# Designing a minibinder against a flavodoxin-like domain-containing protein

The target is a flavodoxin-like domain-containing protein from Azospirillaceae.

Target sequence: MAVLIAFYSLTGTTRTVVAELARHLQADIEEIRCKRYGVSFTGWWRAAADSWRGRLPGIAPATHTARNYDLVVLAGPIWAWHPCPPLRAYVRRERADLPETALLLTHGGSAGQQSLDALQAWVGKPPKARVTITAAEMKSGTYAETVAHFAQTIRPRPPLAPVPPAHVPEVLP

Starting binder: DDEFFAELFDEFFDAVDGADDDDDEDVYEAFAAVVENYKPTEESPASVLRSLLRMIFGPDFDFNR

Predicted starting complex, target first:
Amino acid sequence: MAVLIAFYSLTGTTRTVVAELARHLQADIEEIRCKRYGVSFTGWWRAAADSWRGRLPGIAPATHTARNYDLVVLAGPIWAWHPCPPLRAYVRRERADLPETALLLTHGGSAGQQSLDALQAWVGKPPKARVTITAAEMKSGTYAETVAHFAQTIRPRPPLAPVPPAHVPEVLP
Amino acid sequence: DDEFFAELFDEFFDAVDGADDDDDEDVYEAFAAVVENYKPTEESPASVLRSLLRMIFGPDFDFNR
Repeated sequence: MAVLIAFYSLTGTTRTVVAELARHLQADIEEIRCKRYGVSFTGWWRAAADSWRGRLPGIAPATHTARNYDLVVLAGPIWAWHPCPPLRAYVRRERADLPETALLLTHGGSAGQQSLDALQAWVGKPPKARVTITAAEMKSGTYAETVAHFAQTIRPRPPLAPVPPAHVPEVLP
Repeated sequence: DDEFFAELFDEFFDAVDGADDDDDEDVYEAFAAVVENYKPTEESPASVLRSLLRMIFGPDFDFNR
């Protein structure tokens, strides 16, 4: 089973989660590249505005061909109660070529299920699995257990011993 | 409530439209004026704006870290 993880991360939270997931799934990784967002005051408000208003930014061409995989995991943060715009832009571009999907959203609040529902509707077909990971789980390290369970649902295998991340990126305080 | 925040966010989003990262001070001053116009409080505009970004991006958001 060939798995691709297509993800966007501004501050590294989702990237950390994706690195852990890729280890469990032995997946290839496509980081969605988008130049529109940054960590300045204006950058944060532009990100919020785009997500709230549904603007889809330009993203770099893909370096992995989604139709060559058996499953694509779509991952990114929730911004302003919606899946982030770069992830939505990827789905819009690749939708016709997406194989079976799984959904993973990172967030700091309670909008996780609503955003998963929205992303699923945007993809246009039911995913094999879907999950959110909260900022609290990132801080406590319990996201590793959540990721392992999510990976088991996607690719049932004998469990691997968890390997902690080599470091935590500078993405949370 | 949600409709109040939606109207406030629309004012902010209009103010940031077309701005880039080099315009931070000008964008902040525009946002601060909006905050003070909608609901003057003892809380500073900076504190209000940080709280709104935490609402948007999550409780662990820290703009200045």

Every structure and binding change described here is a computational prediction, unconfirmed by experiment.

## Round 1

What happens when the binder changes aspartate 60 to proline and phenylalanine 61 to valine?

The pair is predicted to diminish binding sharply, so the starting design remains the incumbent. In the original loop, Asp60 grazes target Ala135 and Phe61 rests on target Trp44. The variant cannot be placed reliably. Lost aromatic packing or a stiffened loop could be responsible.

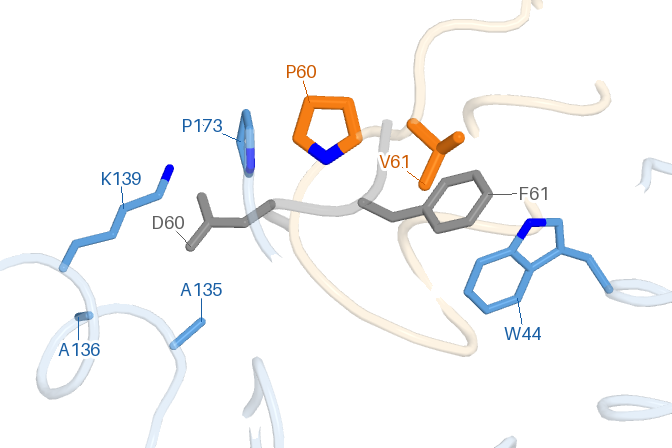
Phenylalanine 61 to valine and aspartate 60 to proline, overlaid on the earlier pose near target Trp44 and Ala135, with old side chains gray, new ones orange and target residues blue. These views use one predicted model apiece and draw its polar contacts as dashes; some don't hold up in repeat predictions, and the text doesn't count them.

## Round 2

How does the binder fare with tyrosine 28 to alanine?

It ranks far worse, and the mutation is dropped. Tyr28, in the second helix, lies against target Phe41. With alanine no dependable pose emerges, probably because a methyl group cannot replace the ring's packing surface.

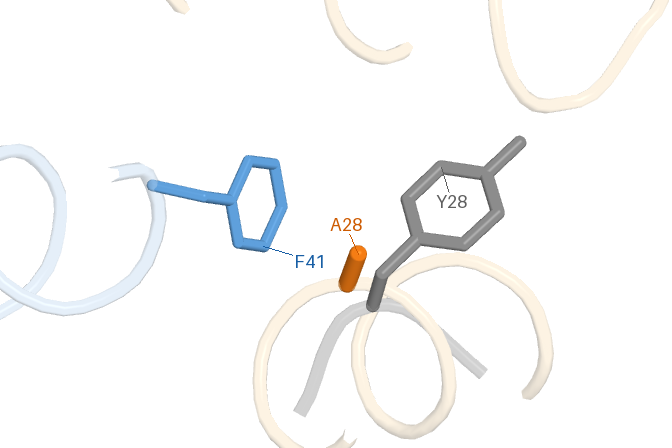
Tyrosine 28 to alanine, overlaid on the earlier pose beside target Phe41.

## Round 3

What follows from phenylalanine 13 to methionine with aspartate 24 to tyrosine?

Predicted binding is essentially unchanged, and the incumbent stays. In the first helix, Met13 retains target Trp45, Ala49, Trp52 and Arg53 but loses Ala48. In the second, Tyr24 still touches target Phe41 but forfeits the hydrogen bonds to it and Thr42. The binder shifts, and its Asp10 and Asp14 lose their salt bridges to target Arg53. New contacts from binder Asp2 and Phe5 to target Trp81 may compensate.

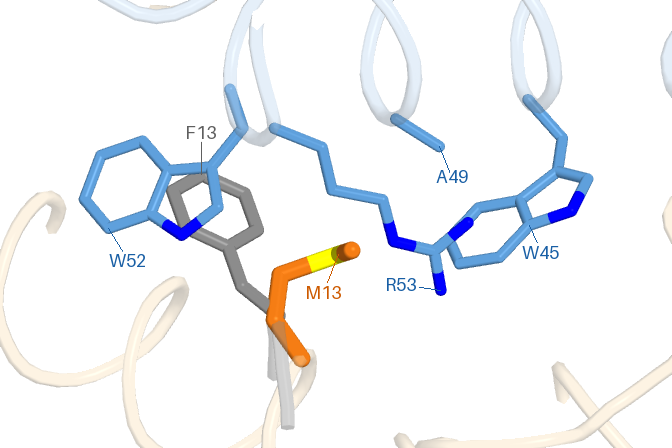
Phenylalanine 13 to methionine near target Trp45, Ala49, Trp52 and Arg53, with the old binder overlaid on the new pose.

## Round 4

How does phenylalanine 31 to glutamine perform alongside aspartate 60 to proline?

The combination is computed to be strongly unfavorable and is discarded. Phe31, in the second helix, packs against target Phe41 and Trp45, whereas the variant has no trustworthy placement. Polar glutamine may suit those rings poorly, but the loop proline could also be responsible.

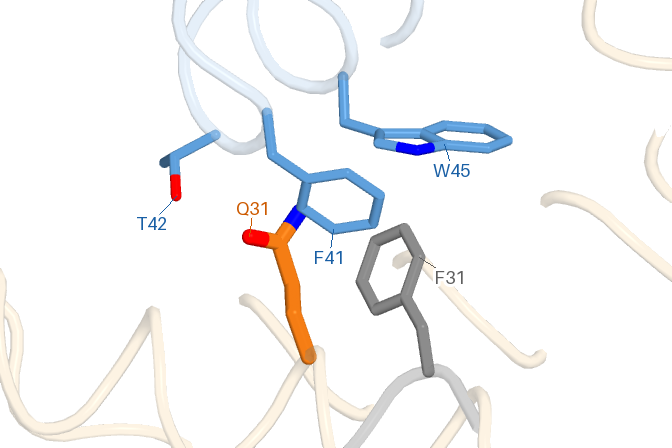
Phenylalanine 31 to glutamine, overlaid on the earlier pose near target Phe41 and Trp45.

## Round 5

What if the third helix takes leucine 49 to aspartate and leucine 53 to phenylalanine?

The result is a much poorer predicted binder and is rejected. Binder Leu49 meets target Phe41, and binder Leu53 meets target Trp44 and Trp45. The variant's position is uncertain. Aspartate may bury a charge, while phenylalanine may crowd the tryptophans.

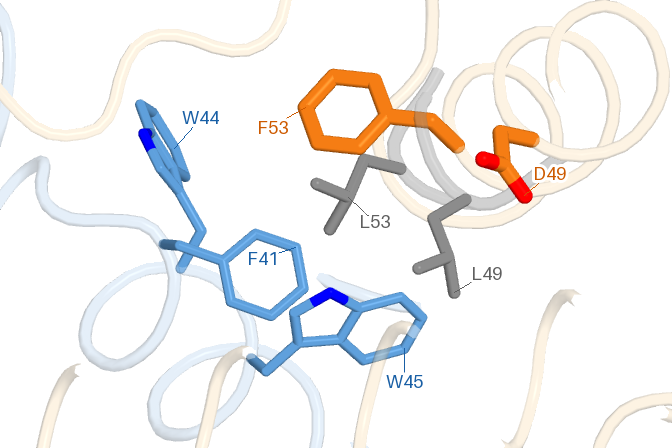
Leucine 53 to phenylalanine and leucine 49 to aspartate, overlaid on the earlier pose near target Phe41, Trp44 and Trp45.

## Round 6

Where do leucine 52 to proline and arginine 65 to aspartate leave the design?

They are predicted to impair binding severely, so neither is kept. Binder Leu52 contacts target Trp45, while the binder's terminal Arg65 has no lasting partner. No reliable complex emerges. Proline plausibly disrupts the third helix, though the charge reversal is not tested separately.

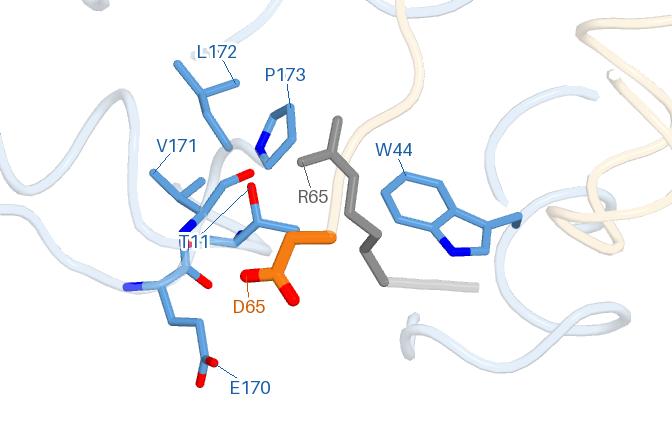
Arginine 65 to aspartate, overlaid on the earlier pose near target Trp44 and Glu170.

## Round 7

What does aspartate 10 to histidine do by itself?

It ranks worse and is set aside. Asp10, in the first helix, holds target Arg53 through a salt bridge and a backbone hydrogen bond. The variant's pose is unresolved, but losing the negative charge is a likely explanation.

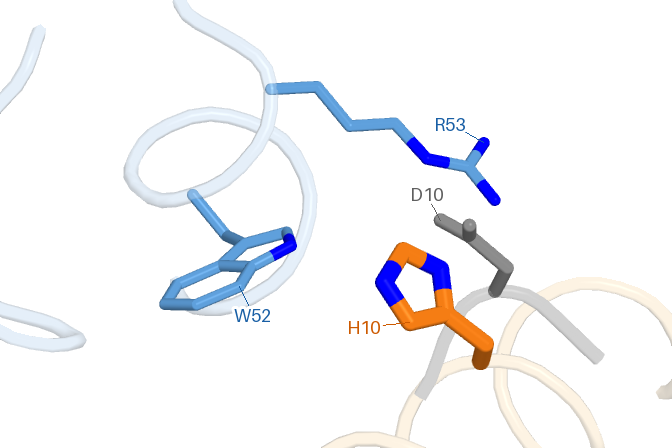
Aspartate 10 to histidine near target Trp52 and Arg53.

## Round 8

How do phenylalanine 12 to leucine and phenylalanine 31 to methionine compare with the incumbent?

Together they are predicted to boost binding greatly, and both carry forward. Like the rings they replace, Leu12 touches target Trp45, and Met31 touches target Phe41 and Trp45. Elsewhere, binder Asp10 gains a hydrogen bond to target Trp52 and binder Asp17 a salt bridge to target Arg53, while some other contacts lapse. Slimmer hydrophobic side chains may fit better around the target's rings.

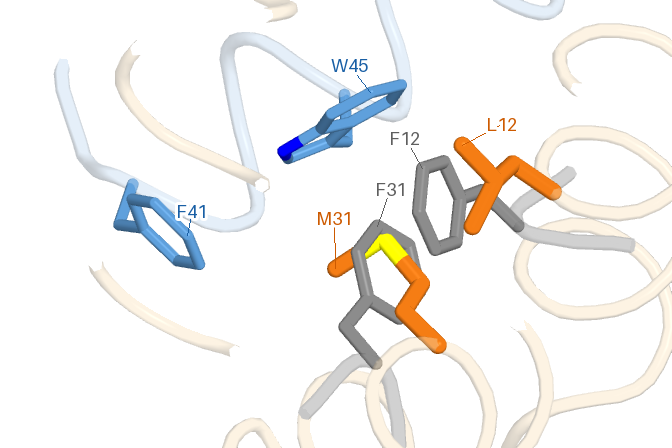
Phenylalanine 31 to methionine and phenylalanine 12 to leucine beside target Phe41 and Trp45.

## Round 9

What comes of reverting leucine 12 to phenylalanine while changing aspartate 24 to asparagine?

The ranking hardly moves, so the incumbent holds. Phe12 still meets target Trp45. Asn24 preserves the hydrogen bond to target Thr42 and adds one to its backbone. This suggests that Met31 matters more in the preceding gain, although Asn24 could mask a cost of the reversion.

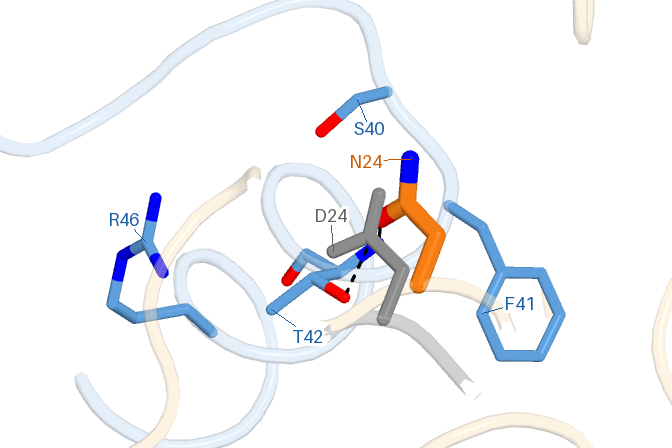
Aspartate 24 to asparagine near target Phe41 and Thr42.

## Round 10

What is the effect of aspartate 21 to glutamate?

It is computed to be roughly neutral and is not adopted. This loop residue keeps a backbone hydrogen bond to target Arg46, but stops packing there and moves its salt bridge to target Arg36. One charge pair seemingly substitutes for another.

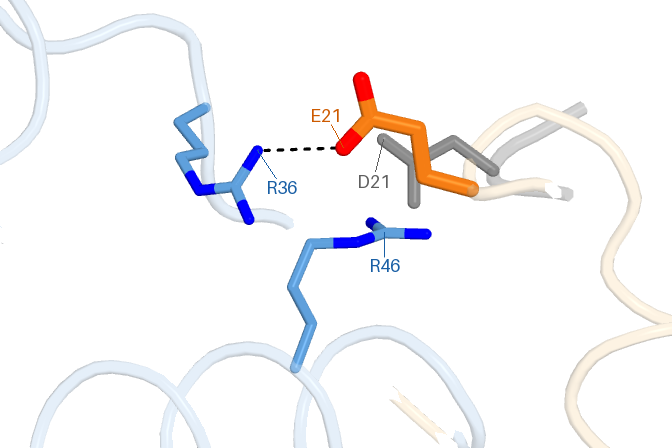
Aspartate 21 to glutamate with target Arg36 and Arg46.

## Round 11

How does the design respond to phenylalanine 13 to tyrosine plus aspartate 17 to glutamate?

It becomes a far poorer predicted binder, and both mutations are dropped. Phe13 nestles among target Trp45, Ala48, Ala49 and Trp52, whereas Tyr13 reaches only target Ala49 and Arg53 in a shifted pose. In the adjoining loop, Glu17 loses the salt bridges to target Arg53 and Arg55. The added hydroxyl may fit the nonpolar patch badly, and the missing charge pairs may contribute.

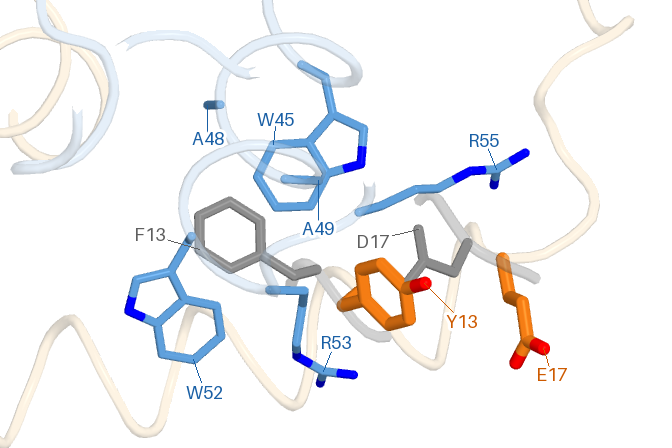
Phenylalanine 13 to tyrosine and aspartate 17 to glutamate near target Trp45, Trp52, Arg53 and Arg55.

## Round 12

What does aspartate 62 to histidine do in the binder's tail?

It is predicted to improve binding and joins the incumbent. Asp62 has no consistent partner, but His62 makes a backbone hydrogen bond to target Trp44. Binder Pro59 also gains contacts with target Gly108 and Ala135, although binder Asp17 loses its salt bridges. Histidine may help the tail settle against the target.

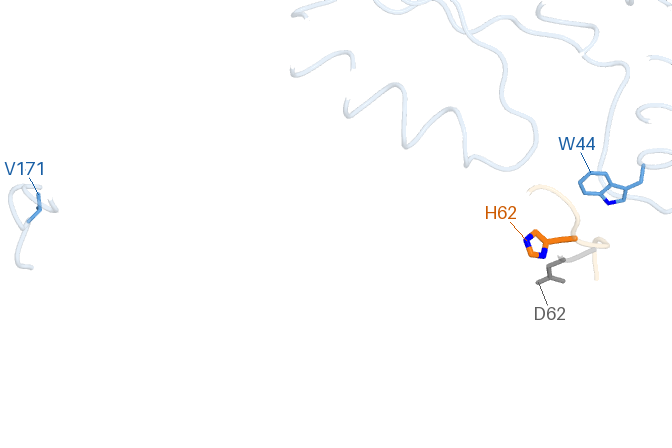
Aspartate 62 to histidine near target Trp44 and Val171.

## Round 13

What results from tyrosine 38 to arginine with isoleucine 56 to leucine?

The variant ranks better and becomes the incumbent. Position 38, in the second helix, has no persistent target contact before or after. In the third helix, Leu56 keeps isoleucine's packing against target Trp45, Ala48, Ala80 and Trp81, and its backbone hydrogen bond with Ala80. Binder Asp60 gains a salt bridge to target Lys139, but some packing elsewhere disappears. The contacts do not clearly explain the gain.

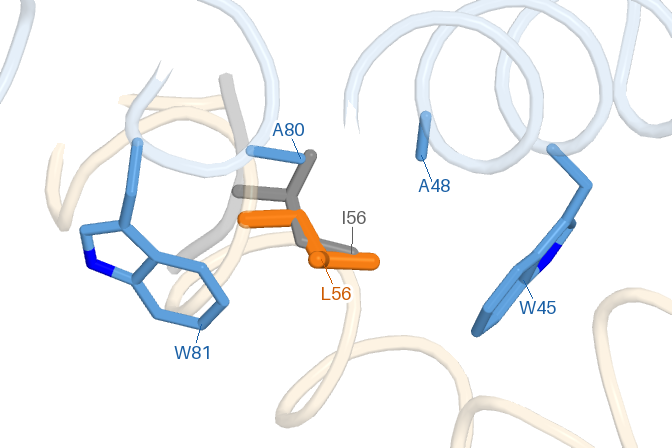
Isoleucine 56 to leucine among target Trp45, Ala48, Ala80 and Trp81.

## Round 14

How do aspartate 23 to serine and tyrosine 28 to glutamine fare?

The pair is computed to be unfavorable and is left behind. Loop position 23 only brushes target Thr42 either way. Gln28 still touches target Phe41, but, as with alanine earlier, the missing ring probably costs packing surface. Serine's share is unknown.

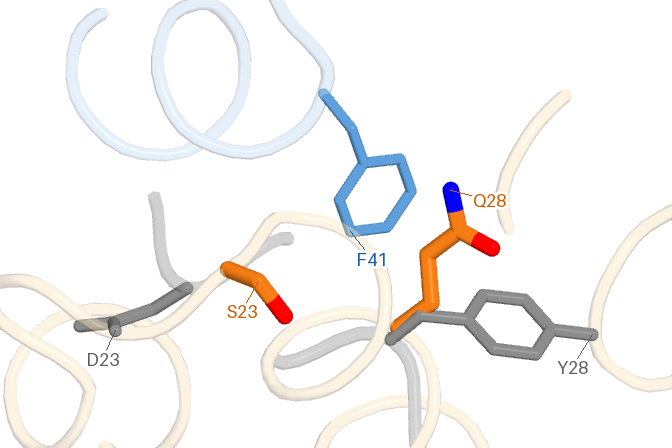
Tyrosine 28 to glutamine and aspartate 23 to serine, shown with target Phe41.

## Round 15

What happens with methionine 31 to lysine and aspartate 60 to proline?

The mutations are predicted to diminish binding greatly, and the incumbent stands. Met31 lies against target Phe41 and Trp45, and Asp60 pairs with target Lys139. The variant has no credible pose. Lysine would put a charge among aromatic rings, while proline would remove the salt bridge, so either could be at fault.

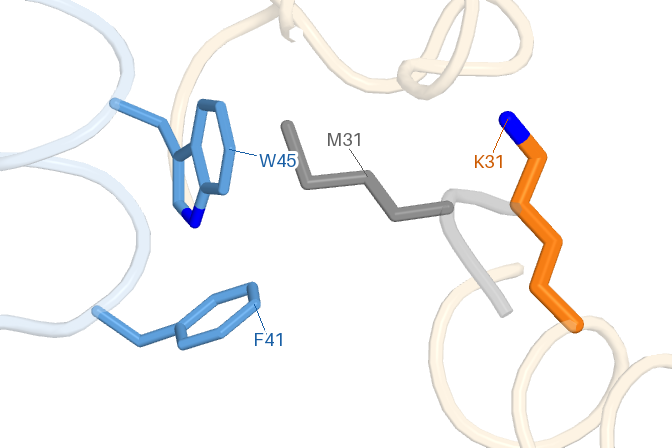
Methionine 31 to lysine, overlaid on the earlier pose near target Phe41 and Trp45.

## Round 16

Where does valine 16 to isoleucine rank when paired with aspartate 20 to proline?

It ranks worse, and neither mutation is retained. Val16, in the first helix, contacts target Thr42, Trp45 and Arg46, of which Ile16 keeps only Trp45. Pro20 loses aspartate's glancing contacts, and neighboring Ala19 loses its backbone hydrogen bond to target Arg46. Extra bulk or a constrained backbone may displace this loop.

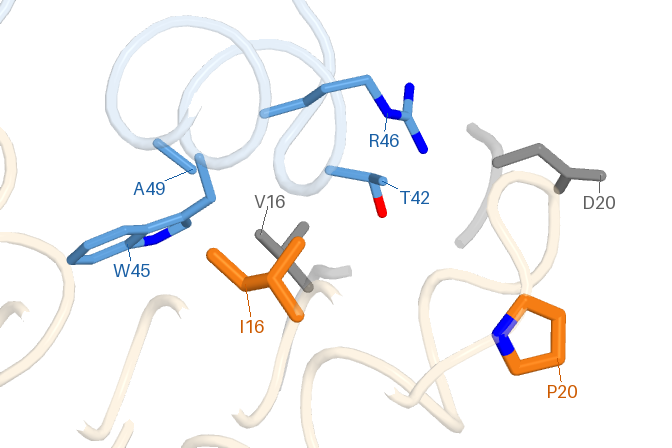
Valine 16 to isoleucine and aspartate 20 to proline near target Thr42, Trp45 and Arg46.

## What the target wants

The best design comes from round 13 and ranks far better than the start, with a confidently predicted interface. It carries Leu12, Met31, Arg38, Leu56 and His62.

Final binder: DDEFFAELFDELFDAVDGADDDDDEDVYEAMAAVVENRKPTEESPASVLRSLLRMLFGPDFHFNR

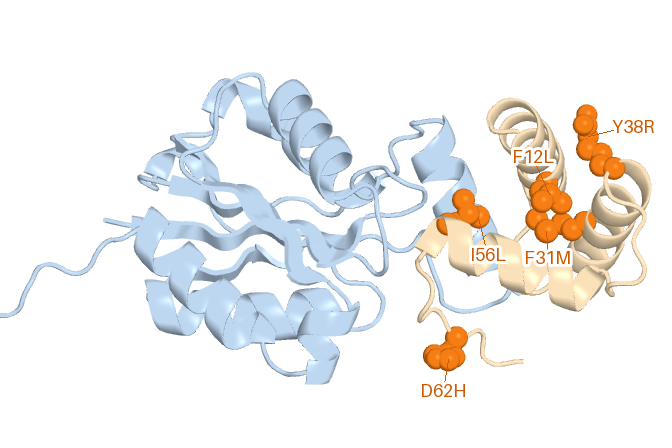
The final complex, with the target pale blue, the binder pale orange and side chains that differ from the start as orange spheres.

The predictions favor hydrophobic cover for target Phe41, Trp44, Trp45 and Trp81. On the binder, that means aromatic rings at 9, 28, 57 and 61, leucines at 49, 52, 53 and 56, and compact valine at 16. Methionine is favored at 31, alongside leucine or perhaps phenylalanine at 12. Position 13 appears to accept phenylalanine or methionine.

Around this core, the models favor acidic binder residues at 10, 14, 21 and 60, facing target Arg53, Arg46 and Lys139, and histidine at binder position 62. Aspartate or asparagine at binder position 24 can hydrogen-bond to target Thr42.

Single mutations argue against trimming the binder's Tyr28 or replacing its Asp10 with histidine. Paired mutations argue, less conclusively, against polar or charged side chains at 31 and 49, tyrosine at 13, and proline at 20, 52 or 60.